# Reading a nanobody interface, one replacement at a time

The surface this nanobody covers is a patchwork of helix, strand and loop, with aromatic and aliphatic side chains among several positively charged ones. It belongs to an N-terminal domain-containing protein from Gammaproteobacteria, and the sequence here may be just one domain of that protein.

Target: MCNINAVTQSVYSAKNQELLDEHKQKFALSSEQWAGFRQWVEAGRKVKKGAKGCEIFMVCEKKVENEGKQEGDEDKKRQVVKSVYVFNKDHTEALEQSSQAH

Starting nanobody: EVKLVESGGGLVQPGGSLRLSCAASGSDFSKMSIGWYRQTPGKQRDLVADINSDGDTFYGDSVKGRFTISRDNTKNTVYLQMNSLKPEDTAVYYCYGYDEHGIAYWGQGTQVTVSS

Computed backbone of the complex, before any changes:
């Protein structure tokens, strides 16, 4: 039903849901779990060679809030729109696939 | 067709340095995100480092401060400079990435061995 980020468990925005559902239909994917390339590696999976990611759009707060956040540094409404690629879990495999090849 | 080819692996003594290269062909390199992970058979894999098309870098905690990733868009190559190498850094290092169309690629890996 709802596509989610497999690492953060966040539900994607309605606009991104449309993009992800269109991508699933195009590539005959069924999983509702998506993650960025690095996130999949952190989760113990690698994106298969040749797999096509789905470009989605995120409104991000530039992260000056932590250390770049000098105390008065409430970044006056610093929002940026970034595009990122996320990959469906069906296009991943466990990182230990090479040990399975024996 | 995009290809990622690793080079620069080998045997090095503890405390030594080695530079890995990942050369990309077949796509607009300046728009690729490229990085490295490493794997020892039967052991936990580590995310080593990556660099996106904007030049933003990320380092795994186990290599932060010792390894430096960089890119040279004129040579279509990403470099991993590995300093202060330890026996624990022994692994097969894989280059990975995705291009401007979101298509994922992996290299075949290069062995790095840190041993006396």
């Amino acid at each position: 039903m709802c596509n989610i980020n497999a690492v953060t468990q966040s539900v994607y925005s309605a606009k991104n849901q449309e993009l992800l559902d269109e991508h699933k239909q195009k590539f005959a994917l069924s999983s509702e779990q998506w993650a960025g390339f690095r996130q999949w590696v952190e989760a113990g999976r690698k994106v298969k060679k040749g797999a096509k990611g789905c470009e989605i759009f995120m409104v991000c707060e530039k992260k000056v809030e932590n250390e770049g956040k000098q105390e008065g540094d409430e970044d006056k409404k610093r929002q940026v729109v970034k595009s990122v690629y996320v990959f469906n879990k069906d296009h991943t495999e466990a990182l230990e696939q090479s040990s399975q090849a024996h | 067709e995009v290809k990622l080819v690793e080079s620069g692996g080998g045997l090095v003594q503890p405390g030594g340095s080695l530079r890995l290269s990942c050369a990309a062909s077949g796509s607009d390199f300046s728009k690729m995100s490229i990085g490295w992970y490493r794997q020892t058979p039967g052991k936990q894999r580590d995310l080593v480092a990556d660099i996106n098309s904007d030049g933003d870098t990320f380092y795994g905690d186990s290599v932060k401060g010792r390894f430096t990733i960089s890119r040279d868009n004129t040579k279509n190559t990403v470099y991993l400079q590995m300093n202060s190498l330890k026996p624990e850094d022994t692994a097969v290092y894989y280059c990975y990435g995705y291009d401007e169309h979101g298509i994922a690629y992996w290299g075949q890996g290069t062995q790095v061995t840190v041993s006396s």

Every structure and binding effect described here is predicted by computation, not measured. Numbering runs sequentially along each chain, without an antibody scheme. Replacements are always in the binder, and each candidate is compared with its parent, the best design up to that point. The starting nanobody, our first parent, has no reliably modelled position on the target.

## 1. What does A to F at position 104 do?

Prediction: The replacement is predicted to strengthen binding. F104, in CDR3, rests against the target's F37, V47 and F87, while its backbone hydrogen-bonds to the backbone of target G50 and A51. A large nonpolar ring suits this hydrophobic cluster and plausibly gives the loop an anchor. This candidate becomes the parent.

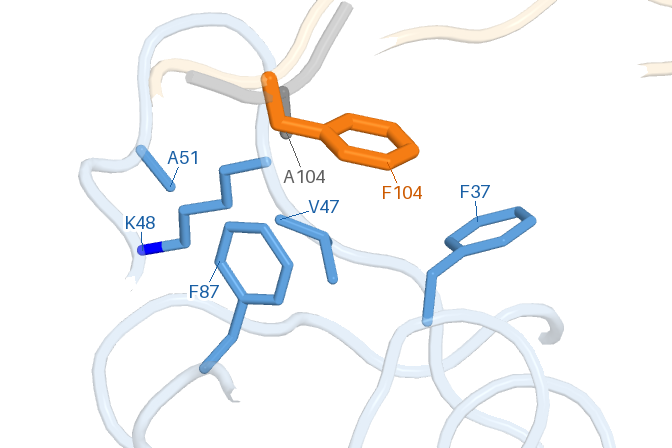
A to F at position 104 near target F37, V47 and F87, with the old side chain gray, the new one orange and target residues blue. Here and below, any dashes link polar atoms that lie close in one sampled model; the text counts only contacts that most of the models share.

## 2. How does Y to V at position 96 fare?

Prediction: This candidate is predicted to bind far worse. The parent's Y96, in CDR3, leans on target F37, but with valine the nanobody has no dependable placement. In this parent, the shorter side chain may leave too little contact with F37. Tyrosine stays.

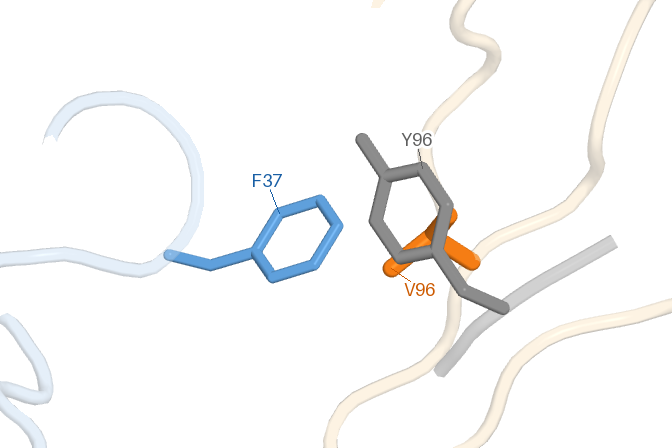
Y to V at position 96, with target F37.

## 3. What happens with F to L at position 104?

Prediction: The calculation strongly disfavors it. The parent's ring meets target F37, V47 and F87, whereas leucine yields no trustworthy arrangement of the complex. Leucine is hydrophobic too, but branched and smaller, which suggests that shape matters here. F104 is retained.

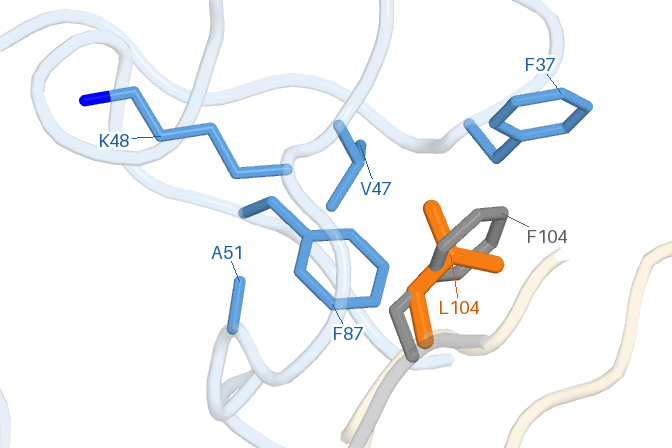
F to L at position 104, overlaid on the parent's pose, with target F37, V47 and F87.

## 4. What is the effect of F to S at position 58?

Prediction: The predicted effect is negative. F58, in CDR2, lies against target R38, and an aromatic face is a good partner for arginine's flat, charged tip. Small, polar serine offers no such surface, and the docking becomes uncertain. The parent is unchanged.

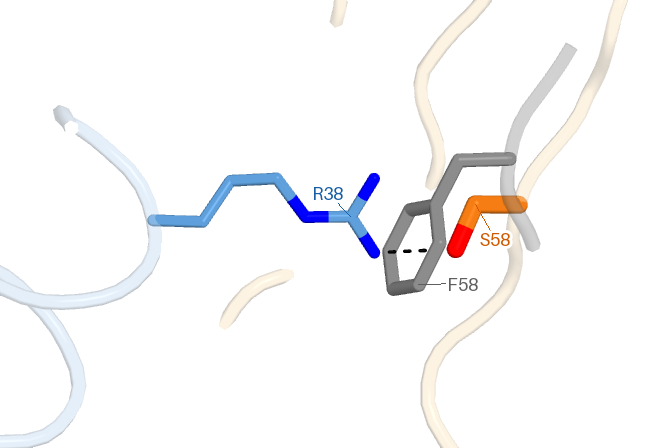
F to S at position 58, with target R38.

## 5. What comes of F to H at position 104?

Prediction: Histidine is predicted to destabilize the complex severely, and no clear binding mode emerges. It preserves a flat ring, but a smaller and more polar one, probably a poor match for the target F37, V47 and F87 that surround phenylalanine. F104 stays.

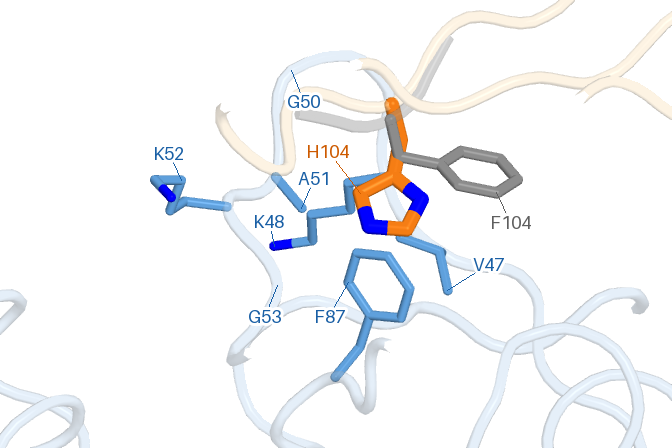
F to H at position 104, overlaid on the parent's pose, with target V47, G50, A51 and F87.

## 6. How does S to W at position 33 fare?

Prediction: This candidate is predicted to bind far better. S33, in CDR1, makes no consistent contact with the target, and tryptophan just grazes target R38. So light a touch does not explain so large a gain, though the bulky ring might help organize nearby binder side chains. W33 is carried forward.

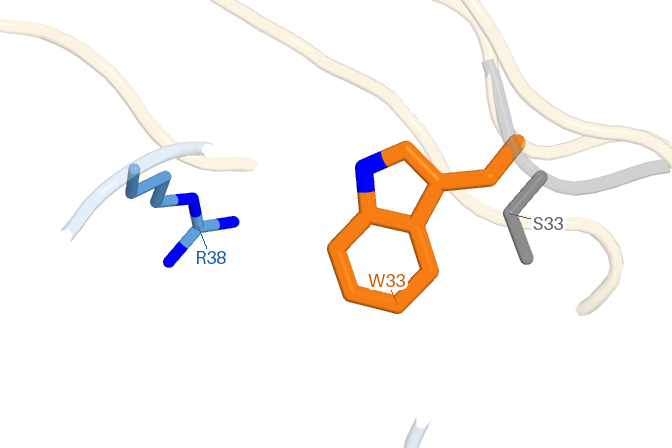
S to W at position 33, with target R38.

## 7. What does E to R at position 100 do?

Prediction: Predicted binding is about the same. This CDR3 residue hydrogen-bonds to target Y85 through its backbone both before and after, which may be why reversing its charge matters so little. Binder Y98 picks up a contact with target F87, without a clear benefit. The parent keeps E100.

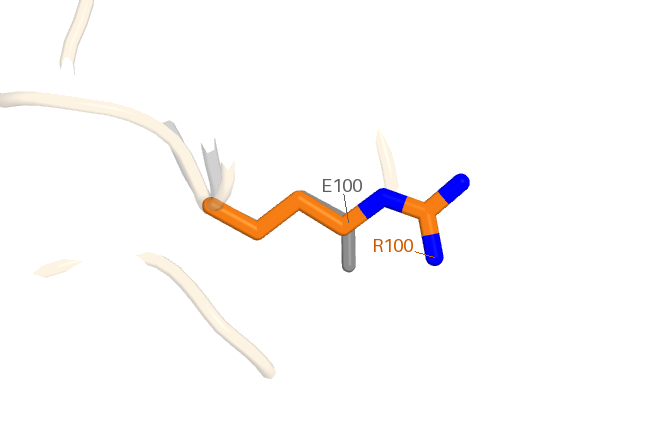
E to R at position 100, with no target residue near enough to be drawn.

## 8. What happens with F to D at position 58?

Prediction: The replacement is predicted to weaken binding sharply. Aspartate trades the ring's contact with target R38 for a salt bridge to the same residue. That looks attractive, but charged groups must shed water to pair up, and the broad aromatic surface is gone. Together with the serine result, this suggests that position 58 benefits from a ring. F58 stays.

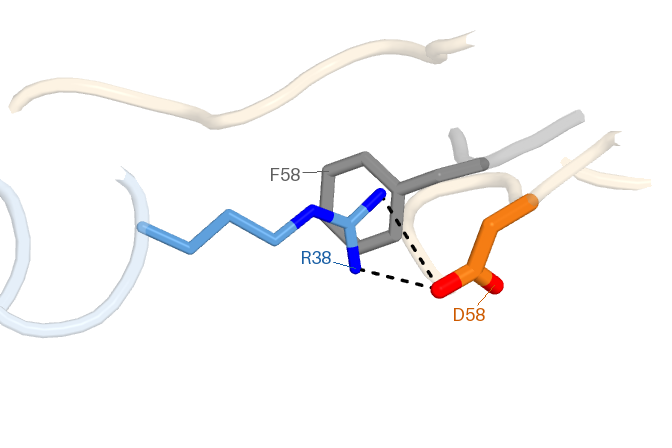
F to D at position 58, with target R38.

## 9. What about N to D at position 52, Y to V at position 96 and E to R at position 100 together?

Prediction: The combination is predicted to stabilize the complex, and it becomes the parent. Binder residue 52, in CDR2, has no lasting target contact in either form. V96 touches target F37 as tyrosine did, and R100 keeps the backbone bond to target Y85. Elsewhere, binder Y98 gains target F87, while binder L47 loses target V41.

These contacts do not single out a cause. Arginine alone was neutral, D52 has no separate test, and valine alone was strongly disfavored before W33 arrived. The effect of valine appears to depend on its surroundings.

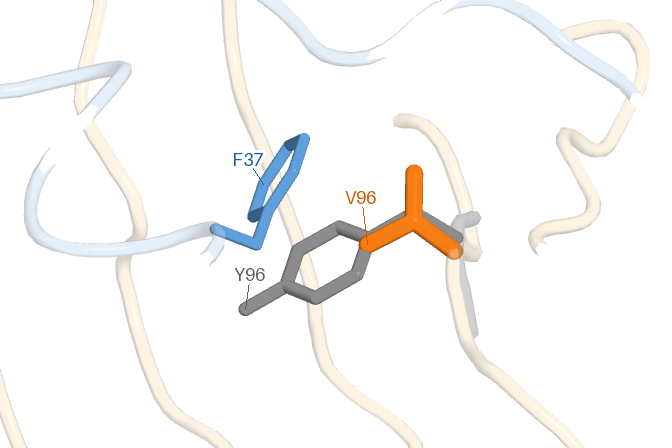
Y to V at position 96, with target F37.

## 10. What is the effect of D to L at position 50?

Prediction: The predicted effect is strongly negative. The parent's D50, in CDR2, forms a salt bridge with target R38. Leucine is similar in size but uncharged, and the model no longer settles on a placement, likely because the arginine has lost its partner. D50 is kept.

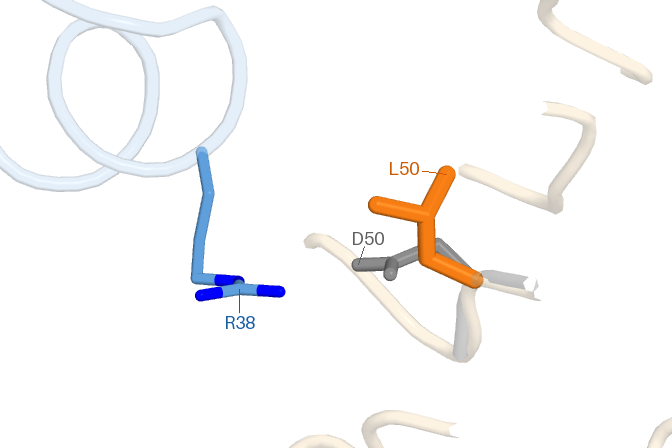
D to L at position 50, overlaid on the parent's pose, with target R38.

## 11. How does G to F at position 102 fare?

Prediction: This candidate is predicted to bind much worse. G102, in CDR3, makes a backbone-to-backbone hydrogen bond with target G53, while phenylalanine leaves the docking unresolved. Glycine lets chains approach closely and bend in unusual ways, and a bulky ring could prevent either. Glycine remains.

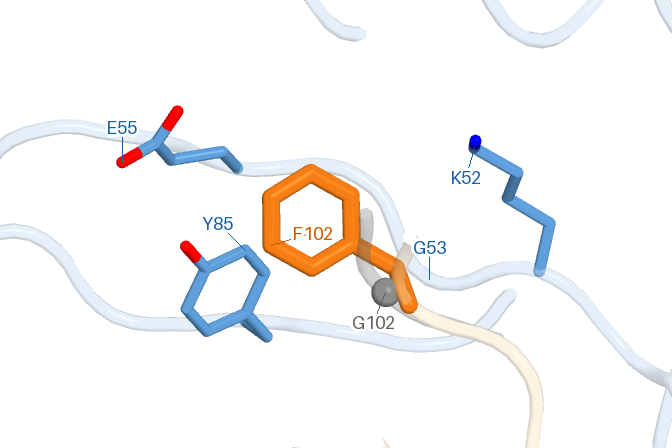
G to F at position 102, with target K52, G53, E55 and Y85.

## 12. What does F to H at position 104 do in the current parent?

Prediction: It is heavily disfavored by the calculation. The parent's F104 still nestles among target F37, V47 and F87, and histidine again gives no reliable complex. The replacements adopted since candidate 5 apparently cannot offset a polar ring in this nonpolar spot. F104 stays.

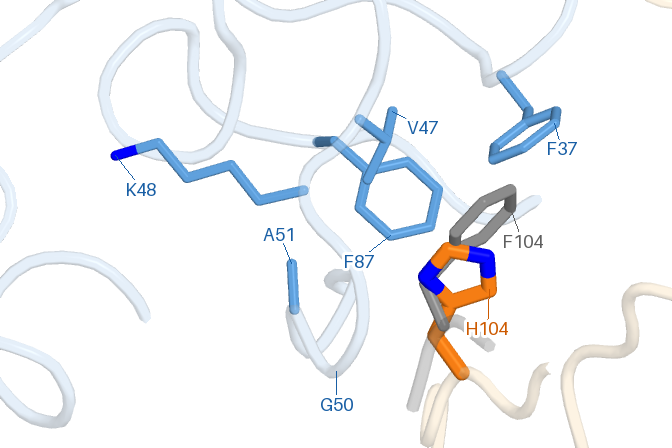
F to H at position 104, with target F37, V47 and F87.

## 13. What about D to V at position 99, R to I at position 100 and H to M at position 101 together?

Prediction: The set is predicted to destabilize the complex greatly. In the parent's CDR3, D99 brushes target Y85, the R100 backbone bonds to that same tyrosine, and the H101 backbone bonds to target K52. With this stretch made hydrophobic, no convincing docking remains. The loop may change shape and misplace its backbone, but no single replacement can be blamed. None is kept.

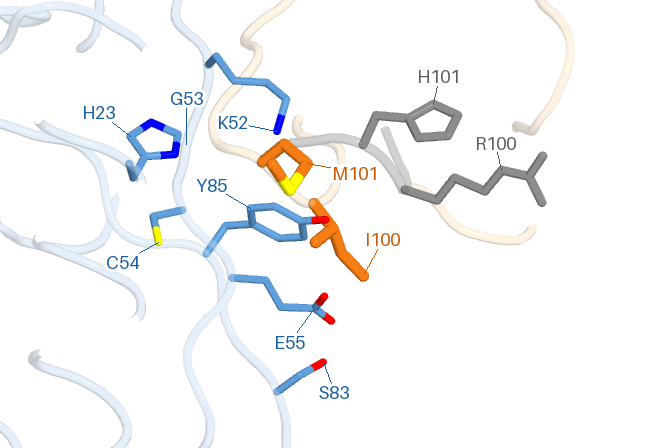
R to I at position 100 and H to M at position 101, overlaid on the parent's pose, with target K52, G53 and Y85.

## 14. What comes of F to A at position 104?

Prediction: Alanine is predicted to weaken binding. It keeps the backbone bonds to target G50 and A51 and still touches target V47, but no longer reaches target F37 or F87. Binder Y98 gains target F37, while binder L47 loses it and binder W106 loses target K49.

The penalty is milder than histidine's in the same parent, so leaving this space underfilled may cost less than filling it with a mismatched group. F104 is retained.

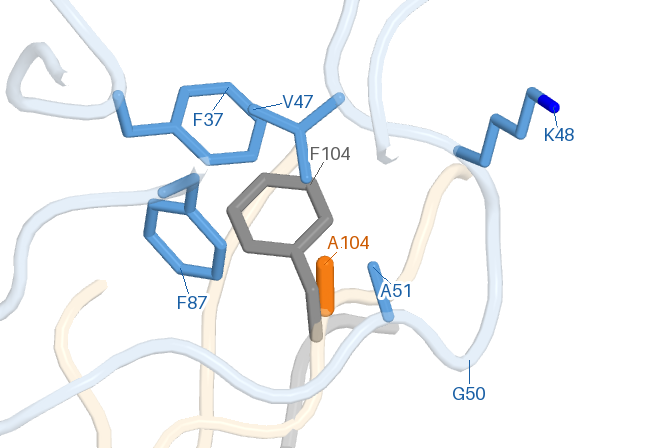
F to A at position 104, with target F37, V47, G50, A51 and F87.

## 15. What happens with I to V at position 103?

Prediction: The calculation finds little difference. I103, in CDR3, sits against target G50, and valine touches both G50 and target K52. The two side chains are nonpolar and similarly branched, so isoleucine's extra carbon seems dispensable. The parent keeps I103.

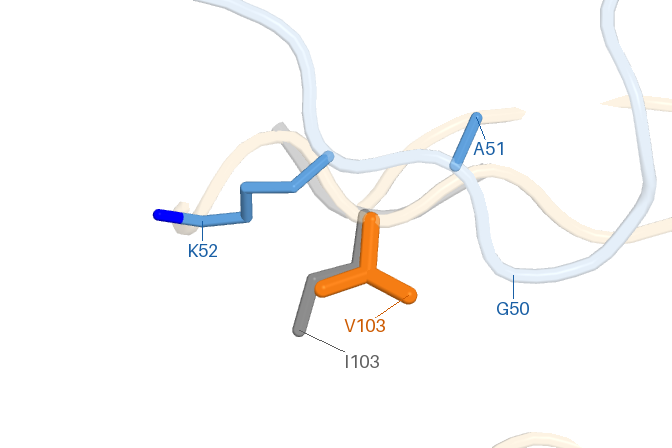
I to V at position 103, with target G50, A51 and K52.

## 16. How does D to Y at position 50 fare?

Prediction: Tyrosine is predicted to weaken binding greatly. The salt bridge to target R38 disappears, and the ring finds no persistent target contact. Binder I103 gains target K52, which does not compensate. As with leucine, the missing negative charge is the likely problem. D50 stays.

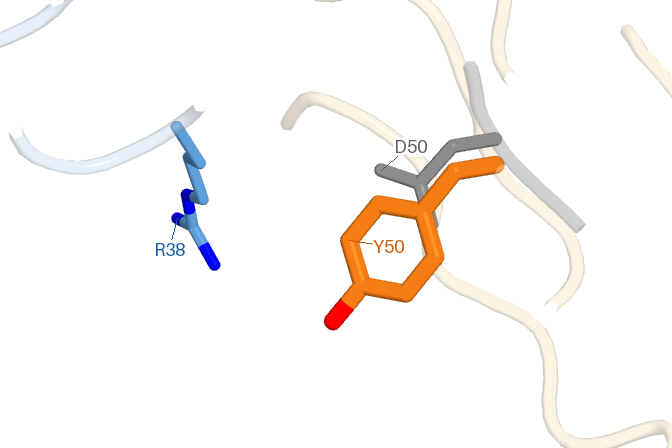
D to Y at position 50, with target R38.

## 17. What does W to F at position 33 do?

Prediction: This candidate is predicted to bind worse. In the current parent, W33 lies against target F37, while the smaller phenylalanine holds no regular target contact. Binder W106 also loses target F37, and binder R45 comes close to the like-charged target K46. Tryptophan's greater reach seems to matter, so W33 is kept.

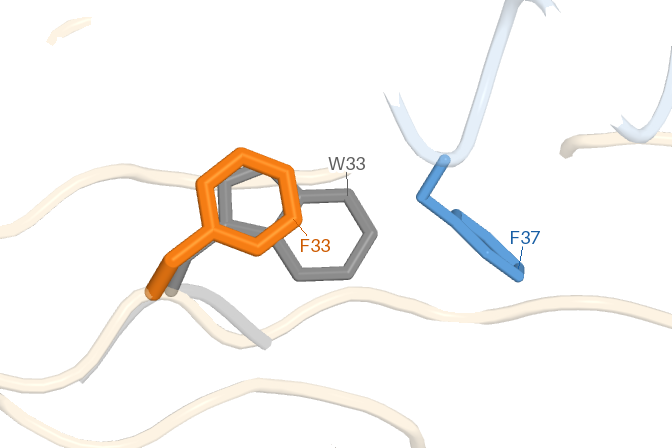
W to F at position 33, with target F37.

## What this target wants from a binder

The best design overall is candidate 9, which adds W33, D52, V96, R100 and F104 to the starting nanobody. It is predicted to bind far better than the start, with a confidently modelled interface.

Final nanobody: EVKLVESGGGLVQPGGSLRLSCAASGSDFSKMWIGWYRQTPGKQRDLVADIDSDGDTFYGDSVKGRFTISRDNTKNTVYLQMNSLKPEDTAVYYCVGYDRHGIFYWGQGTQVTVSS

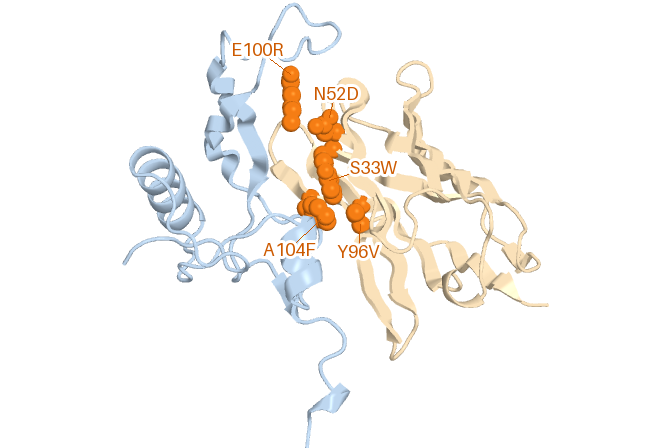
The whole final complex, with the target pale blue, the binder pale orange and side chains that differ from the start as orange spheres.

The predictions favor a nonpolar, largely aromatic surround for target F37. Binder F104 is central, also reaching target V47 and F87, and tryptophan is preferred at position 33. Binder V96 and the framework residues Y37, L47 and W106 complete the cluster, though these framework positions were never varied. Binder Y98 covers target Y85 and F87.

Around target R38, the calculation favors a negative charge at binder position 50 and an aromatic ring at 58. The roles do not appear interchangeable, since tyrosine at 50 and aspartate at 58 both bring large predicted losses.

Along the target loop from G50 to G53, the predictions favor preserving the CDR3 backbone bonds, with glycine at binder position 102. There is latitude for glutamate or arginine at 100, and isoleucine or valine at 103. The changes to avoid are leucine, histidine or alanine at 104, less bulk at 33, more bulk at 102, and a wholly hydrophobic stretch from 99 to 101. Valine at 96 is favored only in the company it has in candidate 9, so a replacement is best judged in the parent that will carry it.